# Side-chain swaps in a minibinder against a 5-nitroimidazole antibiotic resistance protein

This site asks a binder to cover exposed hydrophobic side chains while accommodating the charged ones beside them, whose removal from water is costly. It lies largely along a helix near the C-terminus of the target, a 5-nitroimidazole antibiotic resistance protein from leotiomyceta.

Target sequence: MSPTAQESSTSGDRGYAKTSLNSVNRYRGRGQYEFQQVHPIVDEAPILHVAFHSSPDQDDFAYPIILPMLGCTGNFQEEQNNDGRRSIYLHGYVSSRIMRLSRKNPASDDDEPSGIPVCVSATLMDGIVLALTPNHHSCNYRSVVAFGHAHIVEDEPERLWAMELITNNLVPDRWRHTRYPNKTELKSTGILRVDIHSASAKVRAGTTGEAREDLKDEAMRKKVWAGVVPSRMVYGTPLPAPTNMFPGMPEYIEDWVEDWNEKAERSMRIQVLVDFQIGA

Starting minibinder, 91 residues: MTREEFRERLRALLREISRDGRDEGLTFFEIASILLDVLDAAKAAHPEFRDVAQQVVREQVQQLMADMKARAGGKLTDEDLRAEVLTPRRR

The two are predicted to dock like this:
Amino acid sequence: MSPTAQESSTSGDRGYAKTSLNSVNRYRGRGQYEFQQVHPIVDEAPILHVAFHSSPDQDDFAYPIILPMLGCTGNFQEEQNNDGRRSIYLHGYVSSRIMRLSRKNPASDDDEPSGIPVCVSATLMDGIVLALTPNHHSCNYRSVVAFGHAHIVEDEPERLWAMELITNNLVPDRWRHTRYPNKTELKSTGILRVDIHSASAKVRAGTTGEAREDLKDEAMRKKVWAGVVPSRMVYGTPLPAPTNMFPGMPEYIEDWVEDWNEKAERSMRIQVLVDFQIGA
Amino acid sequence: MTREEFRERLRALLREISRDGRDEGLTFFEIASILLDVLDAAKAAHPEFRDVAQQVVREQVQQLMADMKARAGGKLTDEDLRAEVLTPRRR
């Protein structure tokens, strides 16, 4: 796709059009562009990294800034549509630089999108790949890069909805078990919406990739262990705060931790089975 | 029971579980998780055949992948199934 490439009309129904911006060019078989491939990675990542230029009118801010932020995908207008286009909702301080920049760049005319351009990255590490040679070492991973403009969410119903969305993305069902935010808290909480212009996922799974010459060298292969160390994030036992007065452990938190850790363990074990090796 | 009798009985059980799971609309991740439960039970019941149990389950997971791809008529790839294992879909 050229830099002036047009969006593909037929691929847009289920995913992001492949352009020069989101194209996965190295190891092209790892690129994925469908909504159902991209959005779950964003939602699962514990921290999203948001890249932007700090100020185009200040000389001492030539470098891009990256902020870690909590967030997830959603669609305020069509909450039940899991198969369609989504935005990324991000939580942060109203006084932060990204919020100030987003506030200063409202839509000015038809030629300029409102908000500021951002790149949102999500990355999950699924294993370490230990090859016969140093240059073939790698990780298994699921990653997303999403491009769009970040807008301050001014509409109070959308802000509250996004706060709940992000809260429940951290721990399912958490929002209804907390105190409702007061006016001061609503004012101090910044919500950004990134309407995703383009995005892609890049995924590596499986085992080592080796040179044919190294595979023929049986003496060396007997001396060098090669394989995959699977990895997943797991959660520990919840620890009550010193100020906690709630009796016992809420079932929804305990069940979520157990379910997450069980899925992580099964994912690691099944990954080994899908990558079945001869003689093992 | 002989090693070969154990192998064939386990294969038959795993095939039945895989077929029933597909007929019930379970995902690859869900069916493979059940096969792991059977593996753990088989290893506990017959420690002398642990290596056979592990091999048969590995083979059945590969066969399940092949069967699900065939049922999907080319709309499902190895990469899709690996992605499901990494990020299990909500059902």

All structures and outcomes here were computed rather than measured, with each effect resting on a model's assessment of the predicted interface.

Each variant was made from the best design so far, called the parent. Swaps always refer to binder residues.

1. Arg58→Val + Val85→Gln. Arg58, in binder helix 3, lay against target Leu273 and Phe276. Val85, in helix 4, touched target Ser267, Ile270 and Gln271, with a backbone hydrogen bond to Ser267. Against the parent, predicted binding was worse, and the variant was dropped. It could not be placed reliably on the target. A polar glutamine may have suited Ile270 poorly, but the swaps were not tested separately.

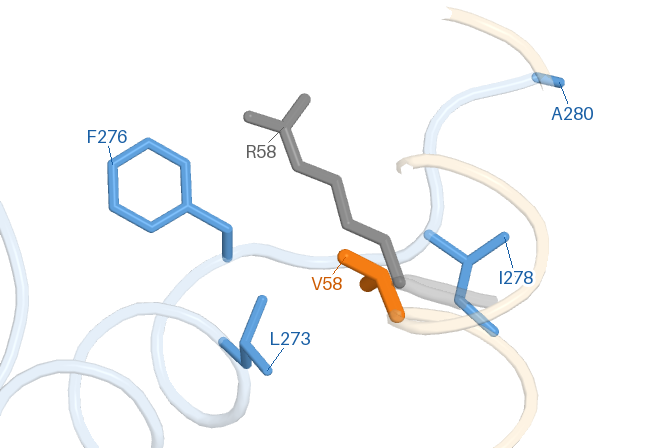
Arg58→Val beside target Leu273, Phe276 and Ile278, with the old side chain gray, the new one orange and target residues blue. These views use one predicted model apiece and draw its polar contacts as dashes; only those that persist from model to model count as bonds in the text.

2. Leu36→Val + Leu86→Pro. Leu36, in helix 2, rested on target Arg269 and Ile270. Leu86, in helix 4, touched target Asp126 and Arg142, with a backbone hydrogen bond to the latter. The pair severely compromised predicted affinity and was discarded. No dependable pose emerged. Valine has less reach than leucine and proline constrains the backbone, so either could have disturbed the fit.

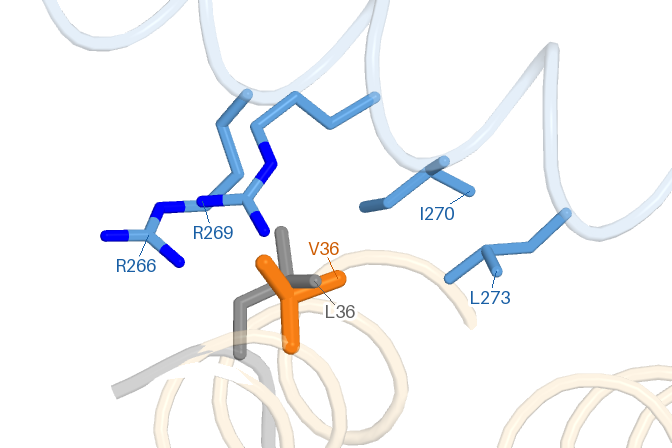
Leu36→Val among target Arg266, Arg269, Ile270 and Leu273.

3. Gln54→Phe + Ala83→Phe + Pro88→Val. Gln54 in helix 3 and Ala83 in helix 4 had no stable target contacts, while the loop residue Pro88 grazed target Ser267. The bottom line was much poorer predicted binding, so the parent stayed. The variant's placement was uncertain, and the old contacts did not explain the loss.

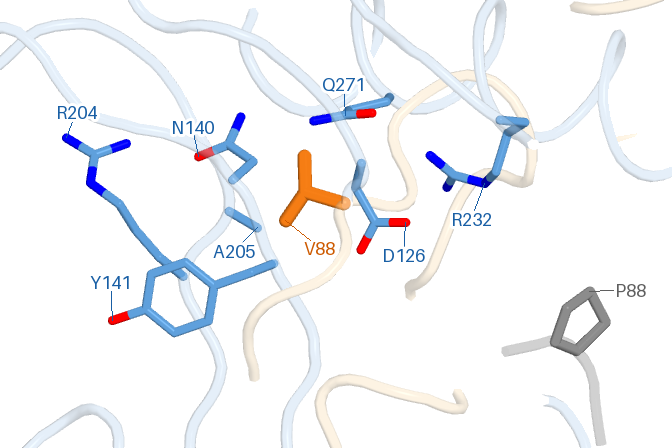
Pro88→Val, with the variant overlaid on the parent's pose, near target Asp126, Asn140, Tyr141 and Arg204.

4. Asp37→Arg + Asp40→Asn. These helix 2 aspartates formed salt bridges with target Arg266 and Arg269, respectively. The computed effect was strongly unfavorable for binding, and neither swap was kept. Although no reliable complex was obtained, charge offered a likely reason: one arginine of the target would have faced another cation, and the other a neutral amide.

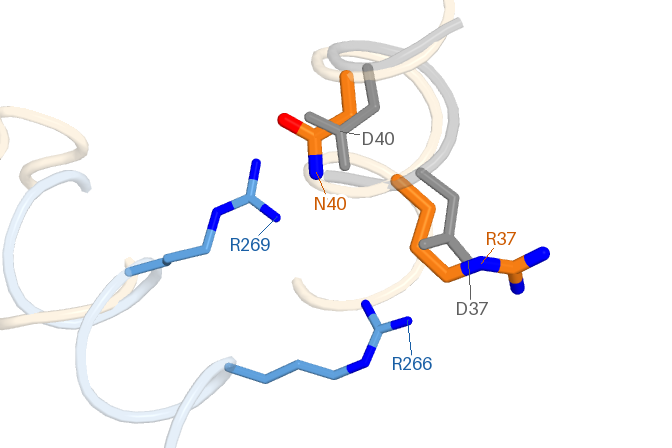
Asp37→Arg + Asp40→Asn, overlaid on the parent's pose, with target Arg266 and Arg269.

5. Asp40→Asn + Asp80→Leu + Arg89→Lys. Asp40 paired with target Arg269, Asp80 in helix 4 brushed target Gln37, and the loop residue Arg89 had no lasting partner. Binding after these swaps was predicted to be greatly reduced, leaving the parent in place. The pose was unresolved. Losing the Asp40 charge was again a plausible cause, though the other swaps may have contributed.

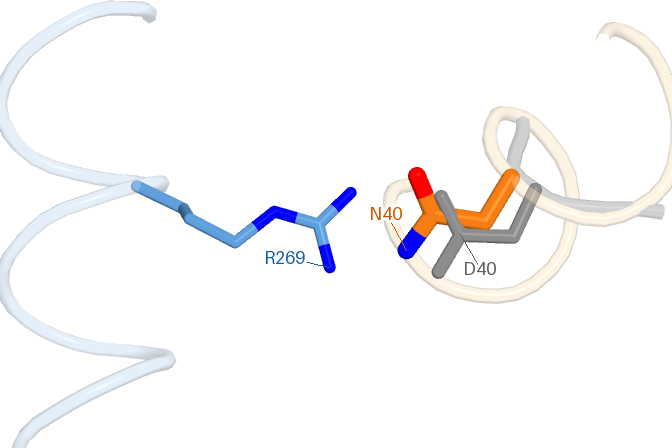
Asp40→Asn, overlaid on the parent's pose, beside target Arg269.

6. Leu36→Ala + Leu39→Phe. In helix 2, Leu36 covered target Arg269 and Ile270, while Leu39 only just reached Arg269. The variant was predicted to bind worse than the parent and was set aside. Its geometry remained uncertain. Alanine may have left a gap that the nearby phenylalanine could not fill.

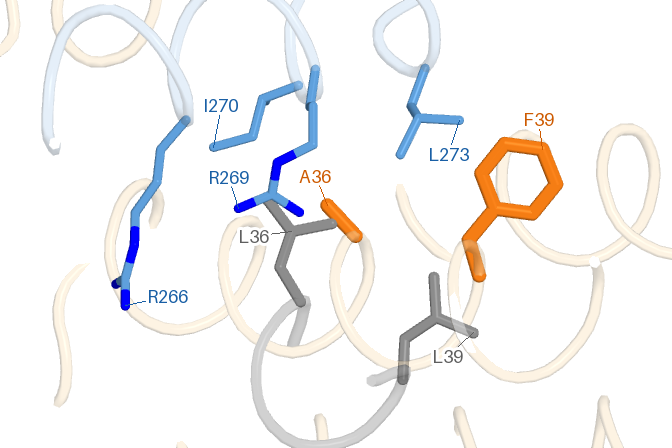
Leu36→Ala + Leu39→Phe with target Arg266, Arg269, Ile270 and Leu273.

7. Val61→Trp + Leu86→Trp. Val61, in helix 3, sat against target Leu273, and Leu86 against target Asp126 and Arg142. The swaps sharply weakened modelled affinity and were not retained. No trustworthy pose was found. One or both indole rings were perhaps too large for the available space.

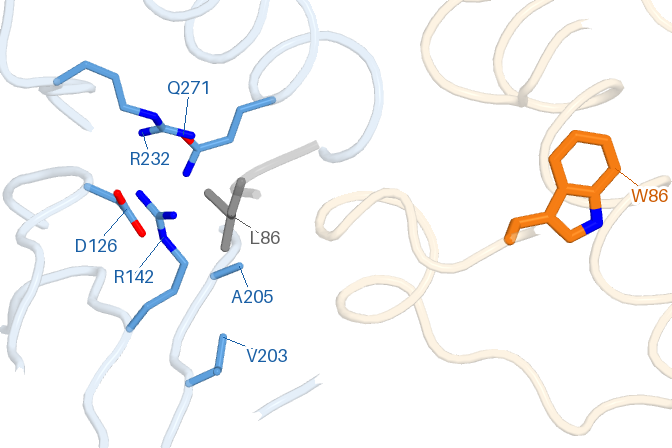
Leu86→Trp, overlaid on the parent's pose, among target Asp126, Arg142, Val203 and Gln271.

8. Leu39→Val + Asp40→Asn. Both helix 2 residues met target Arg269, Leu39 lightly and Asp40 through its salt bridge. The result was much poorer predicted binding, and the starting design remained the parent. New contacts could not be assigned. Every variant carrying Asp40→Asn had fallen steeply, suggesting that this charge mattered, although the swap was never made alone.

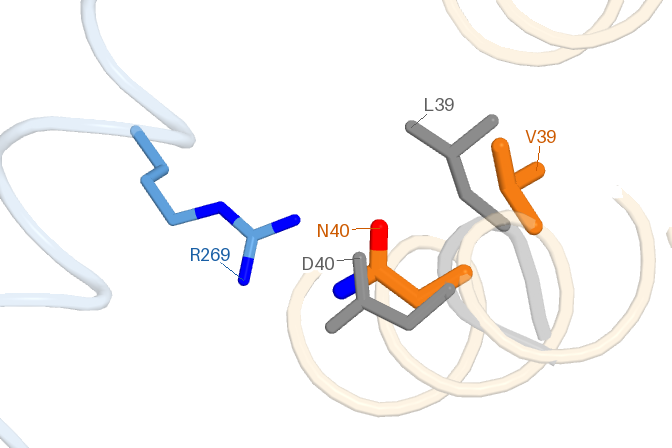
Leu39→Val + Asp40→Asn, overlaid on the parent's pose, near target Arg269.

9. Arg58→Ala + Glu79→Arg. Arg58 leaned on target Leu273 and Phe276, while Glu79, in helix 4, made no consistent contact. The computed effect was favorable for binding, and this variant became the parent. Ala58 kept both hydrophobic partners, and Arg79 hydrogen-bonded to the backbone of target Gly29 and Gly31. Binder Gln54 and Gln62 gained contacts with target Phe276 and Ile278, respectively, while binder Val85 lost target Gln271. The gain may have come from alanine letting helix 3 settle closer, from the new hydrogen bonds, or from both.

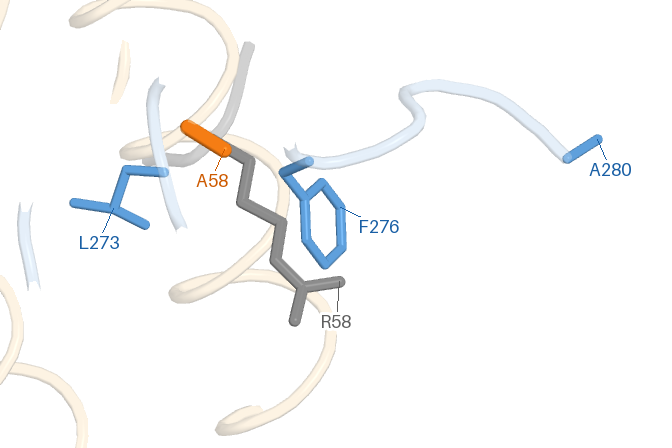
Arg58→Ala beside target Leu273, Phe276 and Ala280.

10. Phe29→Gln + Leu86→Gln. Phe29, in helix 2, spanned target Lys263, Arg266, Ser267 and Ile270, and Leu86 met target Asp126 and Arg142. Relative to the parent, predicted binding was worse, so both swaps were dropped. Gln29 merely skimmed Ser267 and Ile270. Gln86 still touched Arg142 but lost the backbone hydrogen bond and the Asp126 contact. Binder Ser33 gained a hydrogen bond to target Arg266, apparently too little to offset the reduced nonpolar packing.

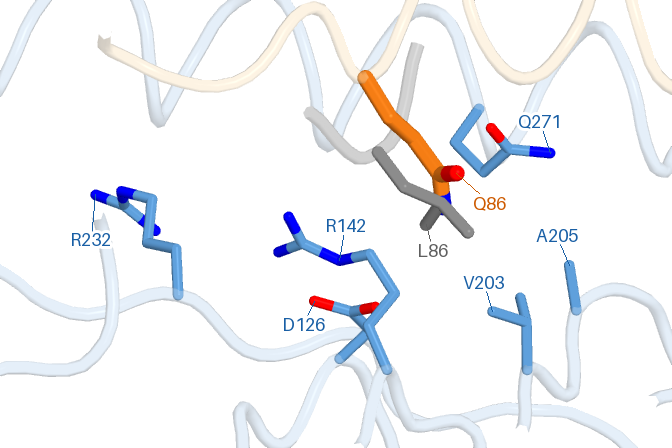
Leu86→Gln among target Asp126, Arg142, Val203 and Gln271.

11. Phe29→Tyr + Gln62→Tyr + Leu86→Tyr. Phe29 lay across the target helix from Lys263 to Ile270, and Leu86 against target Asp126 and Arg142. Gln62, in helix 3, hydrogen-bonded to the backbone of target Leu273, Val274 and Phe276. The tyrosines greatly lowered predicted affinity and were discarded. Tyr29 retained only Arg266 and Ile270, and Tyr62 had no stable contact. Tyr86 touched target Arg142, Ser267 and Gln271, its backbone hydrogen bond now going to Lys263. Losing the glutamine amide, well suited to exposed backbone at a helix end, probably contributed.

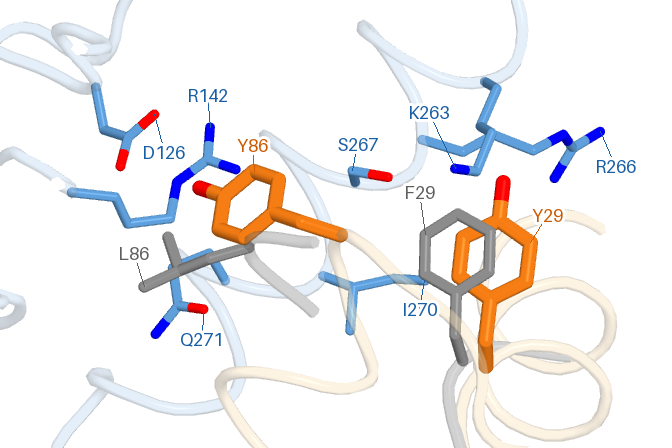
Phe29→Tyr + Leu86→Tyr with target Arg142, Lys263, Arg266, Ser267 and Ile270.

12. Phe28→Trp + Asp37→Gln. In helix 2, Phe28 covered target Ile270 and Val274, and Asp37 paired with target Arg266. The upshot was far poorer predicted binding, and the parent was kept. The complex could not be modelled with confidence. A lost salt bridge, an oversized ring or both may have been responsible.

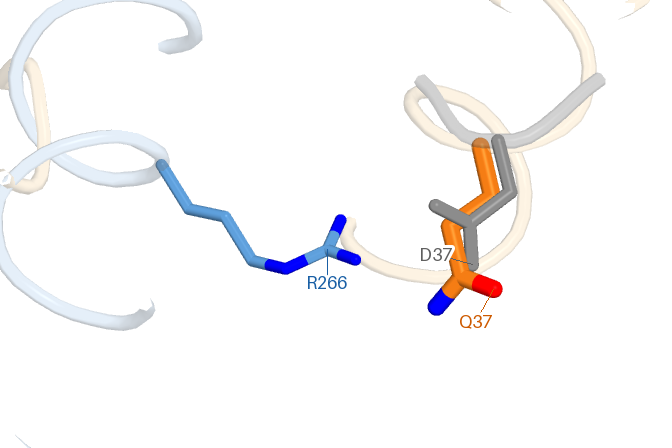
Asp37→Gln, overlaid on the parent's pose, beside target Arg266.

13. Ala58→Leu + Glu59→Leu. In helix 3, Ala58 touched target Leu273 and Phe276, and Glu59 grazed target Ile278. The modelled effect was unfavorable for binding, and the swaps were not carried forward. Leu58 kept only Leu273, Leu59 found no regular partner, and binder Gln54 lost Phe276. Extra bulk at position 58 may have held helix 3 away from that ring, consistent with the earlier arginine and valine designs.

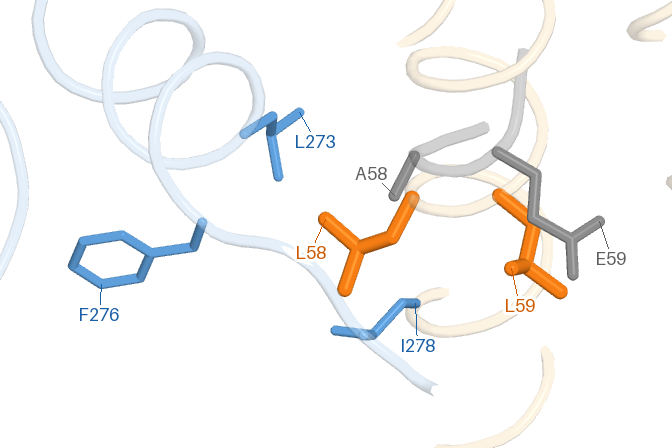
Ala58→Leu + Glu59→Leu near target Leu273, Phe276 and Ile278.

14. Phe6→Leu + Pro88→Val. Phe6, in helix 1, had no persistent target contact, and Pro88 brushed target Ser267. Binding after these swaps was predicted to improve, making this variant the parent. Leu6 stayed out of the interface, while Val88 made a backbone hydrogen bond to target Glu44 and nestled against target Trp260, Lys263 and Ala264. Binder Arg82 gained a hydrogen bond to target Gln271, and binder Thr87 lost one to target Arg142. Removing proline plausibly freed the loop, though Leu6 could have acted indirectly. Pro88→Val had also appeared in variant 3, a reminder that a poor combination does not rule out each of its swaps.

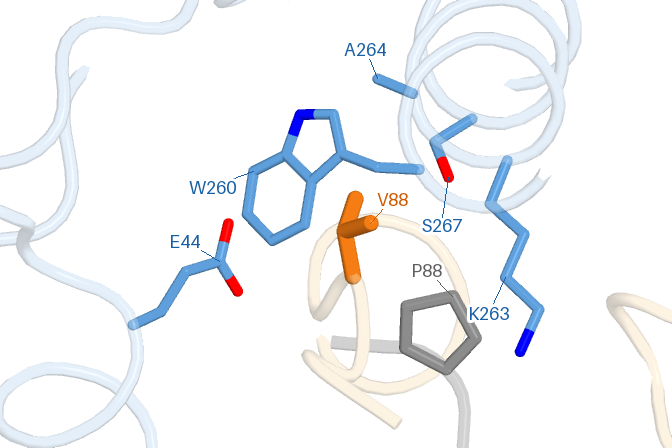
Pro88→Val, with the old binder overlaid on the new pose, near target Glu44, Trp260, Lys263 and Ala264.

15. Gln55→Glu + Ala83→Phe + Arg89→His. Gln55, in helix 3, rested on target Phe276, Ala83 had no stable partner, and Arg89 lightly touched target Trp260 and Lys263. Against the parent, predicted binding was better, and all three swaps were kept. Glu55 retained Phe276 and hydrogen-bonded to the backbone of target Gly279. Phe83 reached target Gln37, Ile41 and Val203. His89 lay against target Trp260, Lys263 and Ala264, with a hydrogen bond to the Trp260 backbone. The broader interface probably helped, but no single swap could be credited.

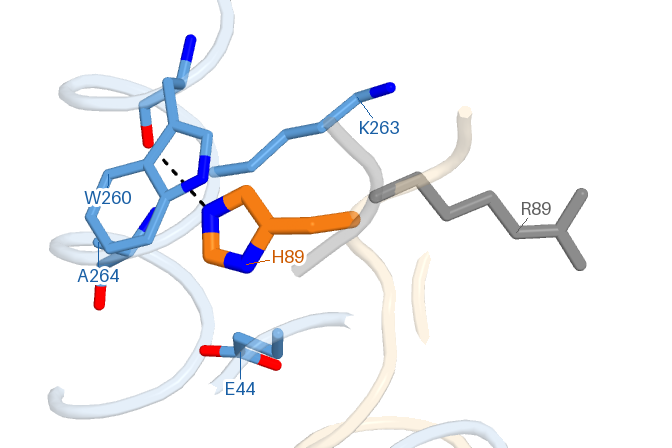
Arg89→His with target Glu44, Trp260, Lys263 and Ala264.

Variant 15 was the best design overall, with far better predicted binding than the start. It carried Phe6→Leu + Gln55→Glu + Arg58→Ala + Glu79→Arg + Ala83→Phe + Pro88→Val + Arg89→His.

Final sequence: MTREELRERLRALLREISRDGRDEGLTFFEIASILLDVLDAAKAAHPEFRDVAQEVVAEQVQQLMADMKARAGGKLTDRDLRFEVLTVHRR

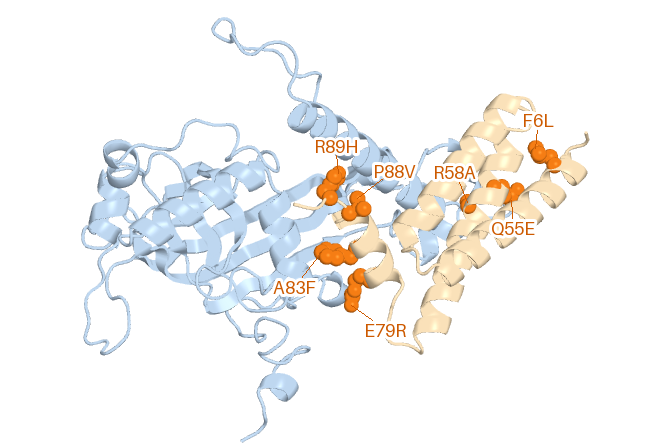
The whole final complex, with the target pale blue, the binder pale orange and side chains that differ from the start as orange spheres.

Because swaps always came in groups, the preferences at each position are inferences. The predictions favored hydrophobic cover for target Ile270, Leu273 and Val274, supplied by binder Phe28, Phe29, Ala32, Leu36, Val61, Met65 and Val85. Alongside it, they favored complementary charges: binder Asp37 and Asp40 opposite target Arg266 and Arg269, with binder Arg82, never varied, facing target Asp275.

Elsewhere on the binder, they favored a small residue at 58, glutamine at 62 and leucine at 86. The edges suited side chains that could bond to target backbone (Glu55, Arg79 and His89), along with an aromatic ring at 83 and valine at 88 in the later parents. The predictions argued against removing either helix 2 aspartate, shortening Leu36, making position 29 or 86 polar, putting proline at 86, and crowding positions 28, 61, 62 or 86 with larger aromatic side chains.